# Nanobody mutations against a Haloferax restriction endonuclease

The target is a Haloferax restriction endonuclease, possibly one domain of it: MSIDIPALDLLPDVPLSPDAVGQFESEEGICRAVPVEIKSTNSTGFEPPHVDDIILATQREVLYVTRSPGNGWEIEHSEEYEVEDQLTDTIESVTEVAEHQLS

Starting nanobody (both chains numbered sequentially): QVQLVESGGGLVQAGGSLRLSCAASRRLSFFWSMAWFRQAPGKEREFVAKISIIGGTTTYGDSVKGRFTISRDNAEYLVYLQMDSLKPEDTAVYYCAASLSGSDDRSESFADYWGQGTQVTVSS

All structures here are modelled, and every binding outcome is a prediction drawn from them rather than a measurement.

Mutant 1 carries W32Y and S101G. In CDR1, W32 packs against target V21, G22, A33 and P35 and hydrogen-bonds to the A33 backbone. In CDR3, S101 hydrogen-bonds to target E25 and touches R32. Applied to the starting binder, the pair is predicted to be highly detrimental to binding. No reliable complex emerges, perhaps because the ring shrinks and the serine hydroxyl disappears together.

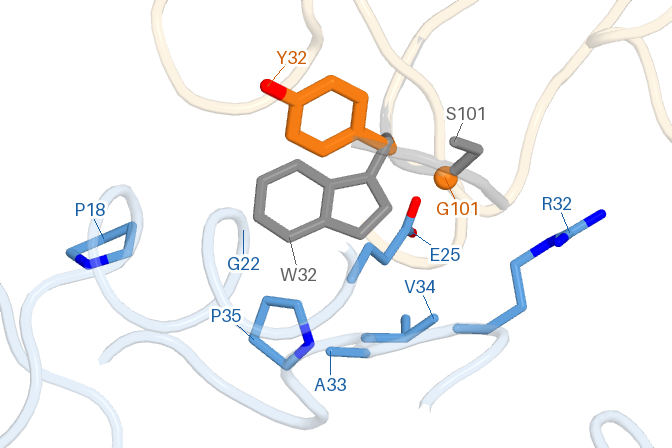
W32Y and S101G overlaid on the earlier pose near target E25, A33 and P35, with old side chains gray, new ones orange and target residues blue. Throughout, dashed lines are the polar contacts of just the one model drawn; only those that persist from model to model count as bonds in the text.

Mutant 2 combines F30Y in CDR1 with L100A in CDR3. F30 rests on target T95, and L100 on target I91. If both are made, the binder is expected to bind far worse. Its placement becomes uncertain. Alanine may be too short to reach I91, or the tyrosine hydroxyl may fit poorly.

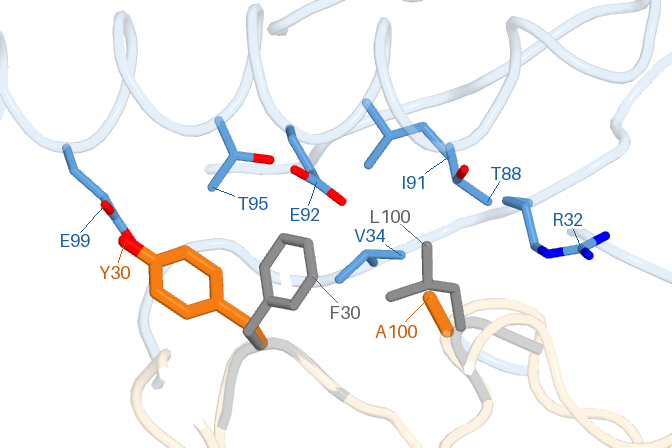
F30Y and L100A overlaid on the earlier pose near target I91 and T95.

Mutant 3 makes S103P and Y113F in CDR3. S103 only grazes target E25, while Y113 lies against target T88 and E92 and hydrogen-bonds to E92. These mutations are expected to lower affinity sharply, leaving no dependable pose. Phenylalanine cannot make that hydrogen bond, and proline may distort the loop.

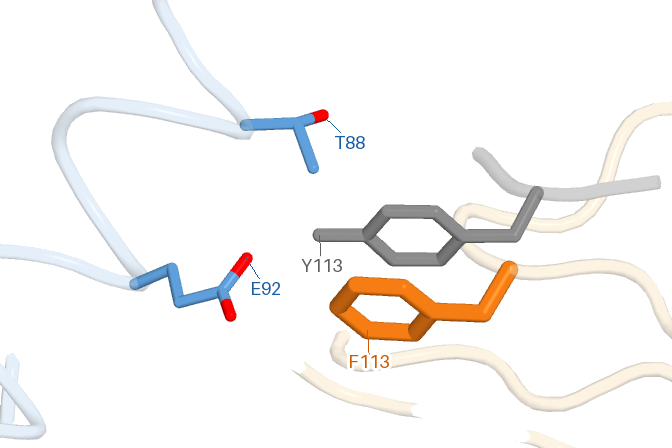
Y113F beside target T88 and E92.

Mutant 4 pairs G55S in CDR2 with R106I in CDR3, where neither original residue has a lasting target contact. Predicted binding improves, and this mutant becomes the baseline. The new residues also stay off the target, so contacts do not explain the gain; an effect on loop shape is possible.

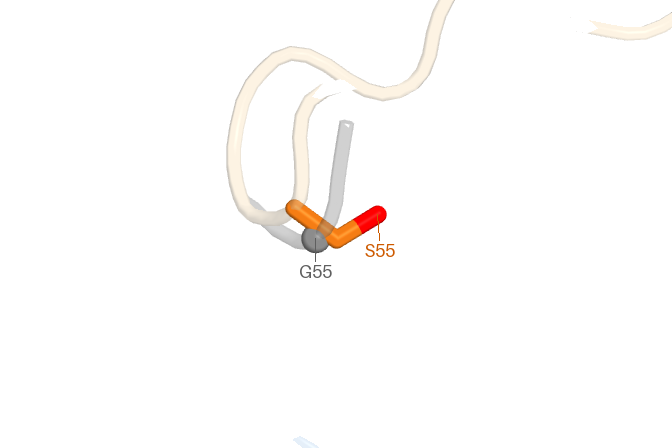
G55S, with no target residue close enough to draw.

Mutant 5 carries F30S and D112I. F30 now covers target I91, E92 and T95, and CDR3's D112 forms a salt bridge with target R32 and touches T88. Applied to the baseline, the pair is predicted to be very harmful. The binder finds no settled position, plausibly because it gives up both an aromatic ring and a charge pair.

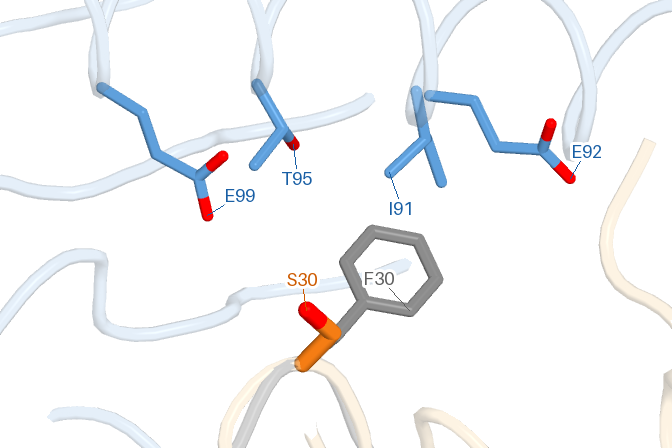
F30S overlaid on the earlier pose near target I91, E92 and T95.

Mutant 6 makes L100I and G102V. L100 touches target I91, and the G102 backbone hydrogen-bonds to target E25. With these mutations, the binder is expected to bind much worse, and the docking is unreliable. Two side chains that branch close to the backbone may crowd this stretch of CDR3.

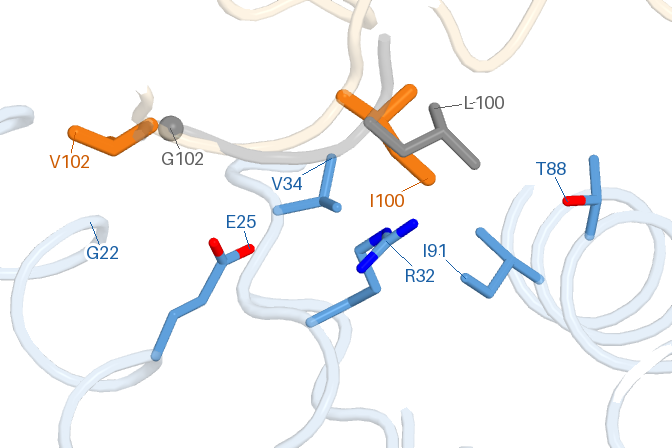
L100I and G102V near target G22, E25 and I91.

Mutant 7 combines R27W and L100F. In the baseline, CDR1's R27 forms a salt bridge with target E99, and L100 meets target I91. The pair is expected to reduce affinity greatly. No credible pose remains. Tryptophan removes the positive charge, and phenylalanine may be too bulky for leucine's space.

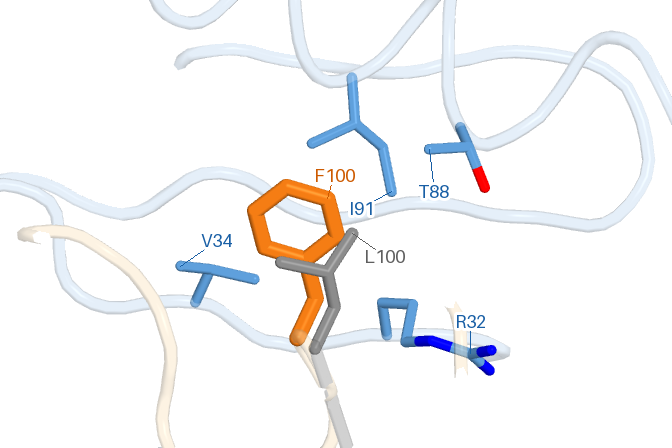
L100F near target V34, T88 and I91.

Mutant 8 carries I54L and S101V. In CDR2, I54 sits against target P18 and I38, while S101 contacts target E25 and R32. Predicted binding deteriorates severely, with no well-defined complex. Valine cannot hydrogen-bond to E25 through its side chain, a likely cost, though leucine's different shape could also matter.

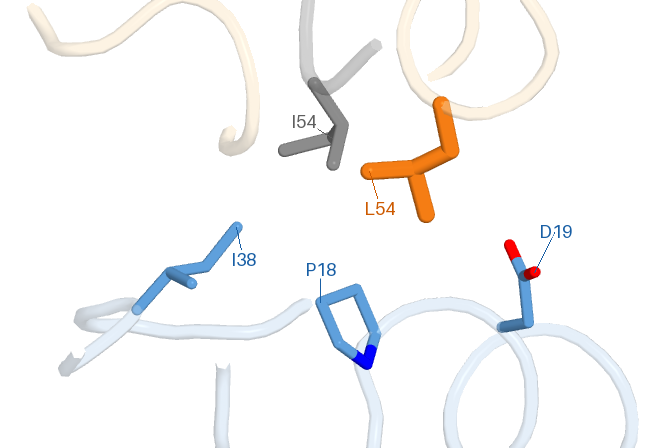
I54L near target P18 and I38.

Mutant 9 makes R26Y and F30Y in CDR1. R26 pairs with target E99, and F30 lies on target I91, E92 and T95. Applied together, they are predicted to be strongly detrimental. The binding geometry is unresolved. Losing a positive charge beside this acidic helix may contribute, as may the added hydroxyl at position 30.

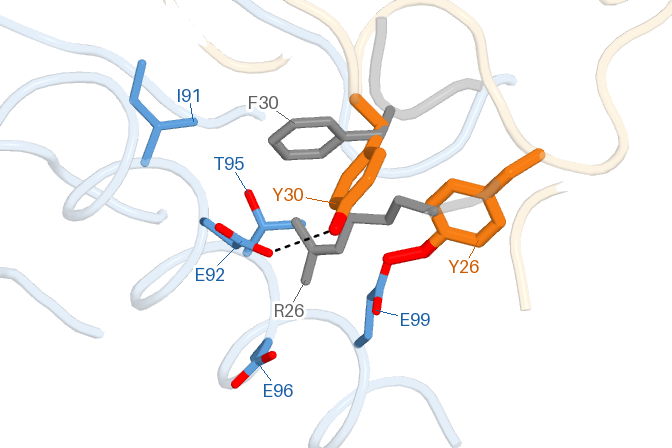
R26Y and F30Y near target E92, T95 and E99.

Mutant 10 pairs W32L with S101H. W32 covers target V21, G22 and P35 and bonds to the A33 backbone; S101 bonds to target E25. If both are made, the binder is expected to bind far more weakly. No trustworthy arrangement results. Leucine lacks tryptophan's broad face and hydrogen-bond donor, and histidine may overfill the serine site.

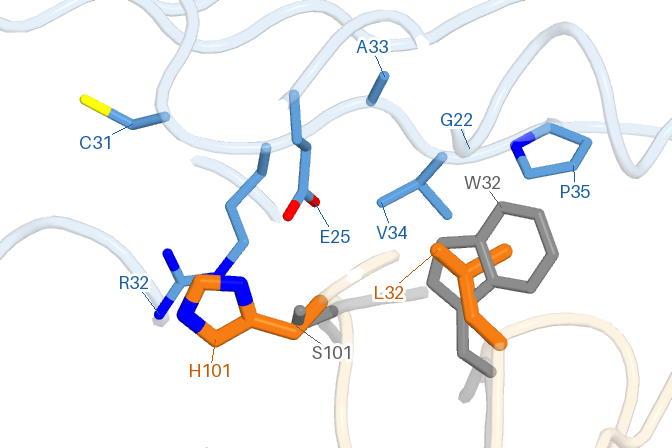
W32L and S101H near target E25, A33 and P35.

Mutant 11 carries W32I and L100V, replacing the tryptophan on target V21, G22, A33 and P35 and the leucine on target I91. The mutations are expected to cut affinity heavily, and the pose is again uncertain. Both stay hydrophobic but shrink, suggesting that size and shape matter as well.

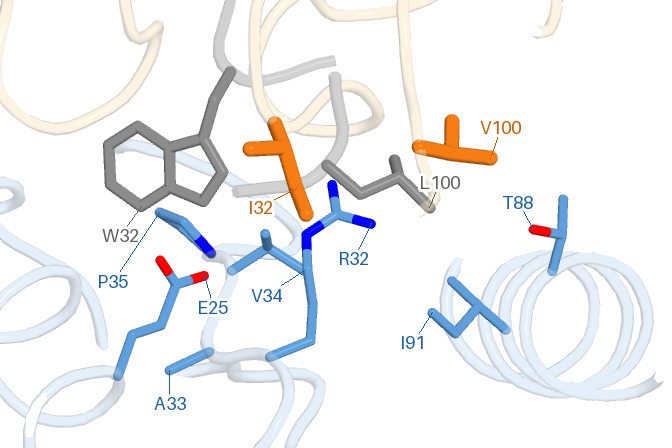
W32I and L100V near target A33, P35 and I91.

Mutant 12 combines F30W and Y113D. F30 contacts target I91, E92 and T95, and Y113 contacts target T88 and E92. Modelled binding deteriorates greatly, and the binder cannot be placed reliably. Aspartate would bring a negative charge toward E92, while tryptophan may be too large against the helix.

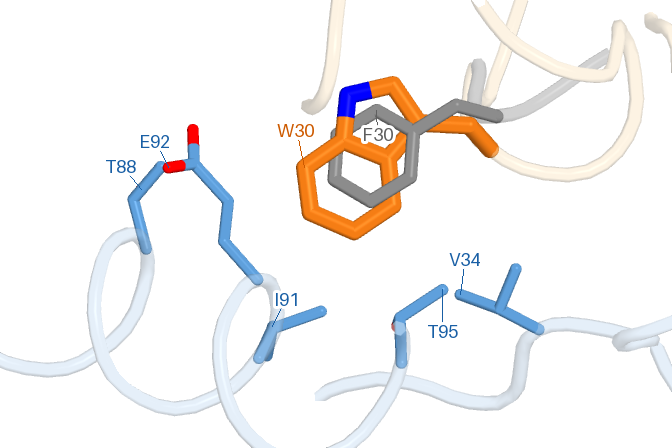
F30W near target I91, E92 and T95.

Mutant 13 makes I54K and Y113G. I54 packs against target P18 and I38, and Y113 against target T88 and E92. Applied to the baseline, the pair is predicted to be very unfavorable. K54 instead touches target P35 and hydrogen-bonds to its backbone. G113 makes no lasting contact, and binder framework residue V2 loses target E92. The new bond apparently cannot repay the packing lost at both sites.

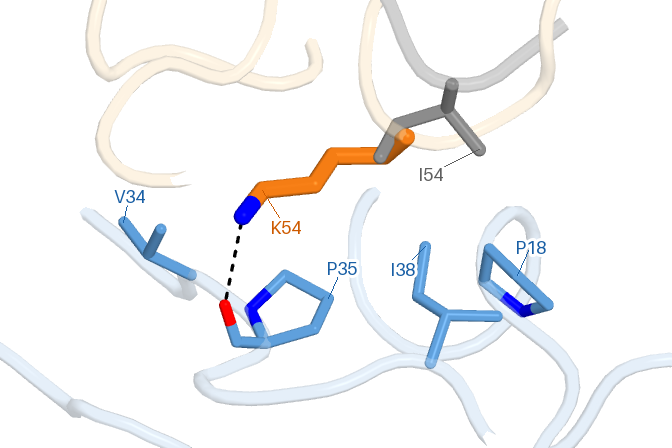
I54K near target P18, P35 and I38.

Mutant 14 carries R26K and Y113R. R26 forms a salt bridge with target E99, and Y113 hydrogen-bonds to target E92 and touches T88. With both made, the binder is expected to bind much worse, and no convincing pose is found. Positive charge near these glutamates seems insufficient alone; the tyrosine ring or arginine's reach at position 26 may be needed.

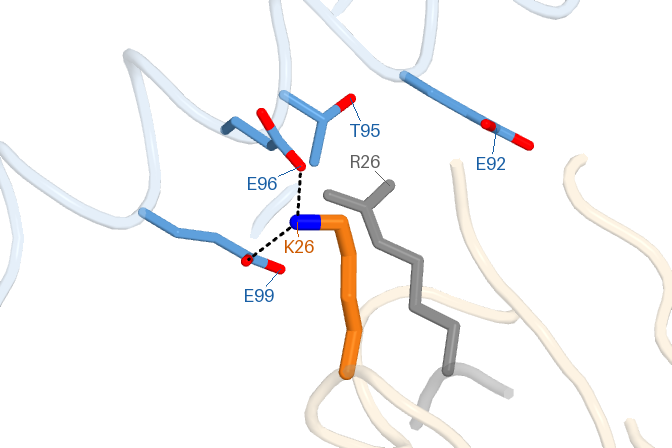
R26K near target E96 and E99.

Mutant 15 pairs G102A with F110M in CDR3. G102 bonds to target E25 through its backbone, and F110 has no persistent target contact. The mutations are expected to raise affinity, and both are carried into the new baseline. A102 keeps the E25 bond and adds packing on target G22, while M110 stays clear of the target. A methyl group may fill a small gap too tight for mutant 6's valine, although M110 could share the credit.

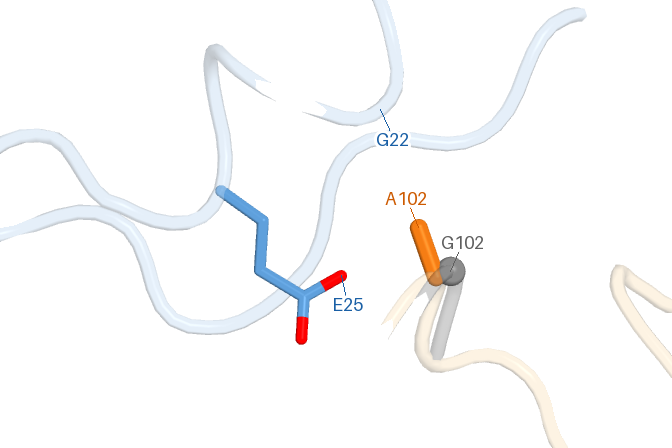
G102A beside target G22 and E25.

Mutant 16 makes F30G and S103D. F30 lies on target I91, E92 and T95, and S103 just brushes target E25. Predicted binding deteriorates. G30 only skims target V34 and P35, and D103 sits near the like-charged E25. Elsewhere in CDR1, L28 gains target T95 and S29 gains target V36 and E99, but R26 and R27 lose their E99 salt bridges and R27 its bond to the V36 backbone. Loop rearrangement and charge repulsion probably both contribute.

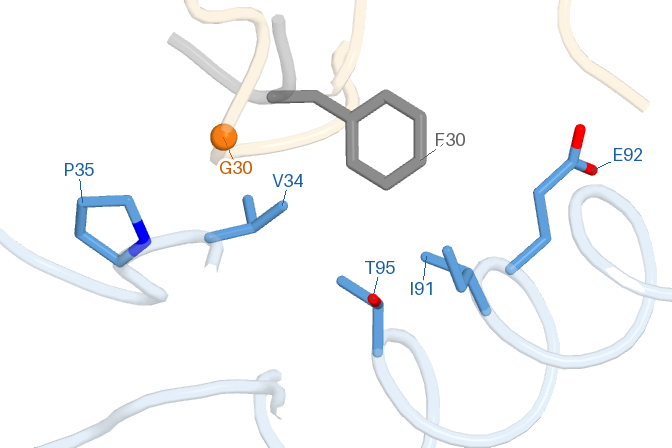
F30G near target V34, P35, I91 and T95.

Mutant 17 combines W32Y and I106F. W32 contacts target V21, G22, A33 and P35, whereas I106 makes no stable contact. Applied to this baseline, the pair is predicted to be highly detrimental. Y32 hydrogen-bonds to the target G22 and A33 backbones and packs on G22 and P35, but loses V21. Binder S103 gains a bond to target E25, and F106 stays off the target. Extra hydrogen bonds may not replace tryptophan's larger surface, though an indirect effect of F106 is possible.

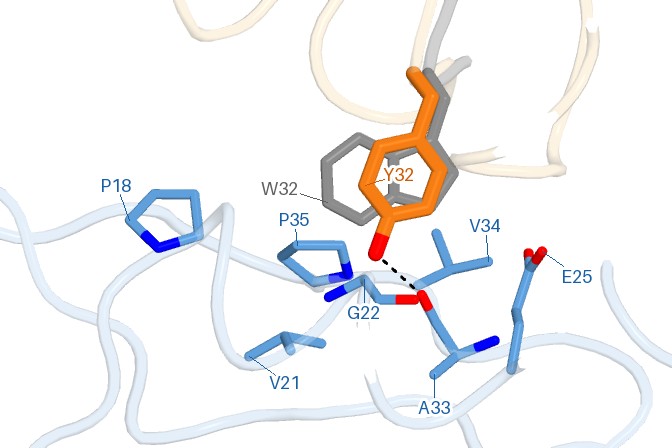
W32Y near target V21, G22, A33 and P35.

Mutant 18 carries L100G and D112T. L100 rests on target I91, and D112 pairs with target R32 and touches T88. If both are made, the binder is expected to bind far worse. No dependable complex forms, probably because CDR3 loses both a hydrophobic contact and its salt bridge.

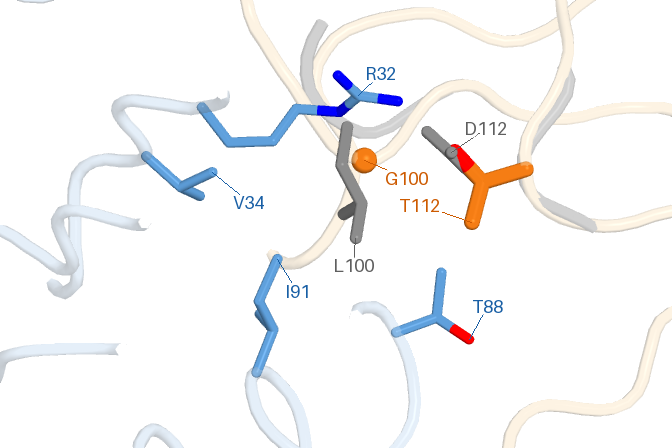
L100G and D112T overlaid on the earlier pose near target R32, T88 and I91.

Mutant 19 makes F30S and W32Y. F30 covers target I91, E92 and T95, and W32 covers target V21, G22 and P35. The mutations are expected to lower affinity steeply, leaving the pose undetermined. Shrinking both CDR1 aromatics likely removes too much packing.

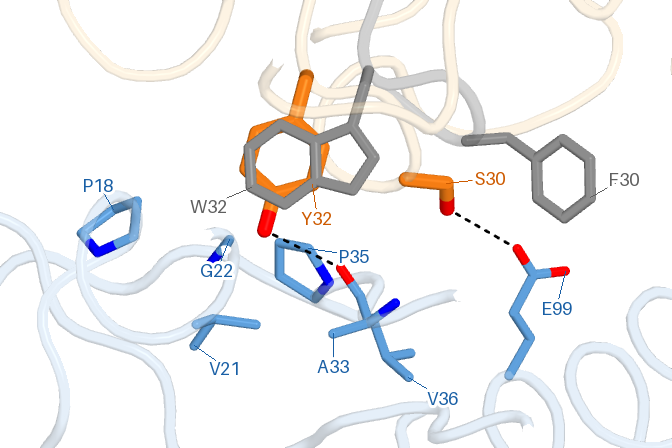
F30S and W32Y near target V21, G22, P35 and E99.

The best design is mutant 15, carrying G55S, R106I, G102A and F110M. It is predicted to bind far better than the starting nanobody, with moderate confidence in the interface. Its sequence is: QVQLVESGGGLVQAGGSLRLSCAASRRLSFFWSMAWFRQAPGKEREFVAKISIISGTTTYGDSVKGRFTISRDNAEYLVYLQMDSLKPEDTAVYYCAASLSASDDISESMADYWGQGTQVTVSS

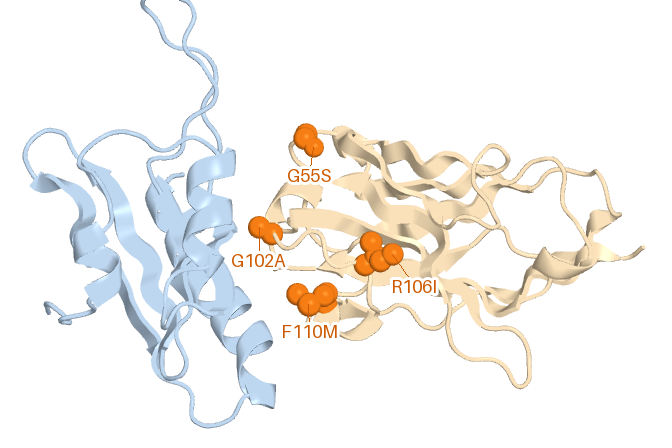
The final complex, with the target pale blue, the binder pale orange and side chains changed from the start as orange spheres.

Because mutations always come in pairs, individual preferences are inferences. The predictions favor keeping tryptophan at binder position 32 against target V21, G22, A33 and P35, and isoleucine at 54 against target P18 and I38. Along the target helix from T88 to E99, they favor phenylalanine at 30, leucine at 100 and tyrosine at 113, with framework V2 beside E92 and arginines at 26 and 27 facing E99. Target R32 suits aspartate at 112, and target E25 suits serine at 101 followed by a small alanine at 102.

The predictions disfavor resizing the hydrophobic contact residues, removing salt bridges or side-chain hydrogen bonds, and placing acidic residues near target E25 or E92. Even conservative swaps at those contacts appear only in mutants predicted to bind worse. The modelled gains come from loop positions outside the contact surface and one added methyl group within it.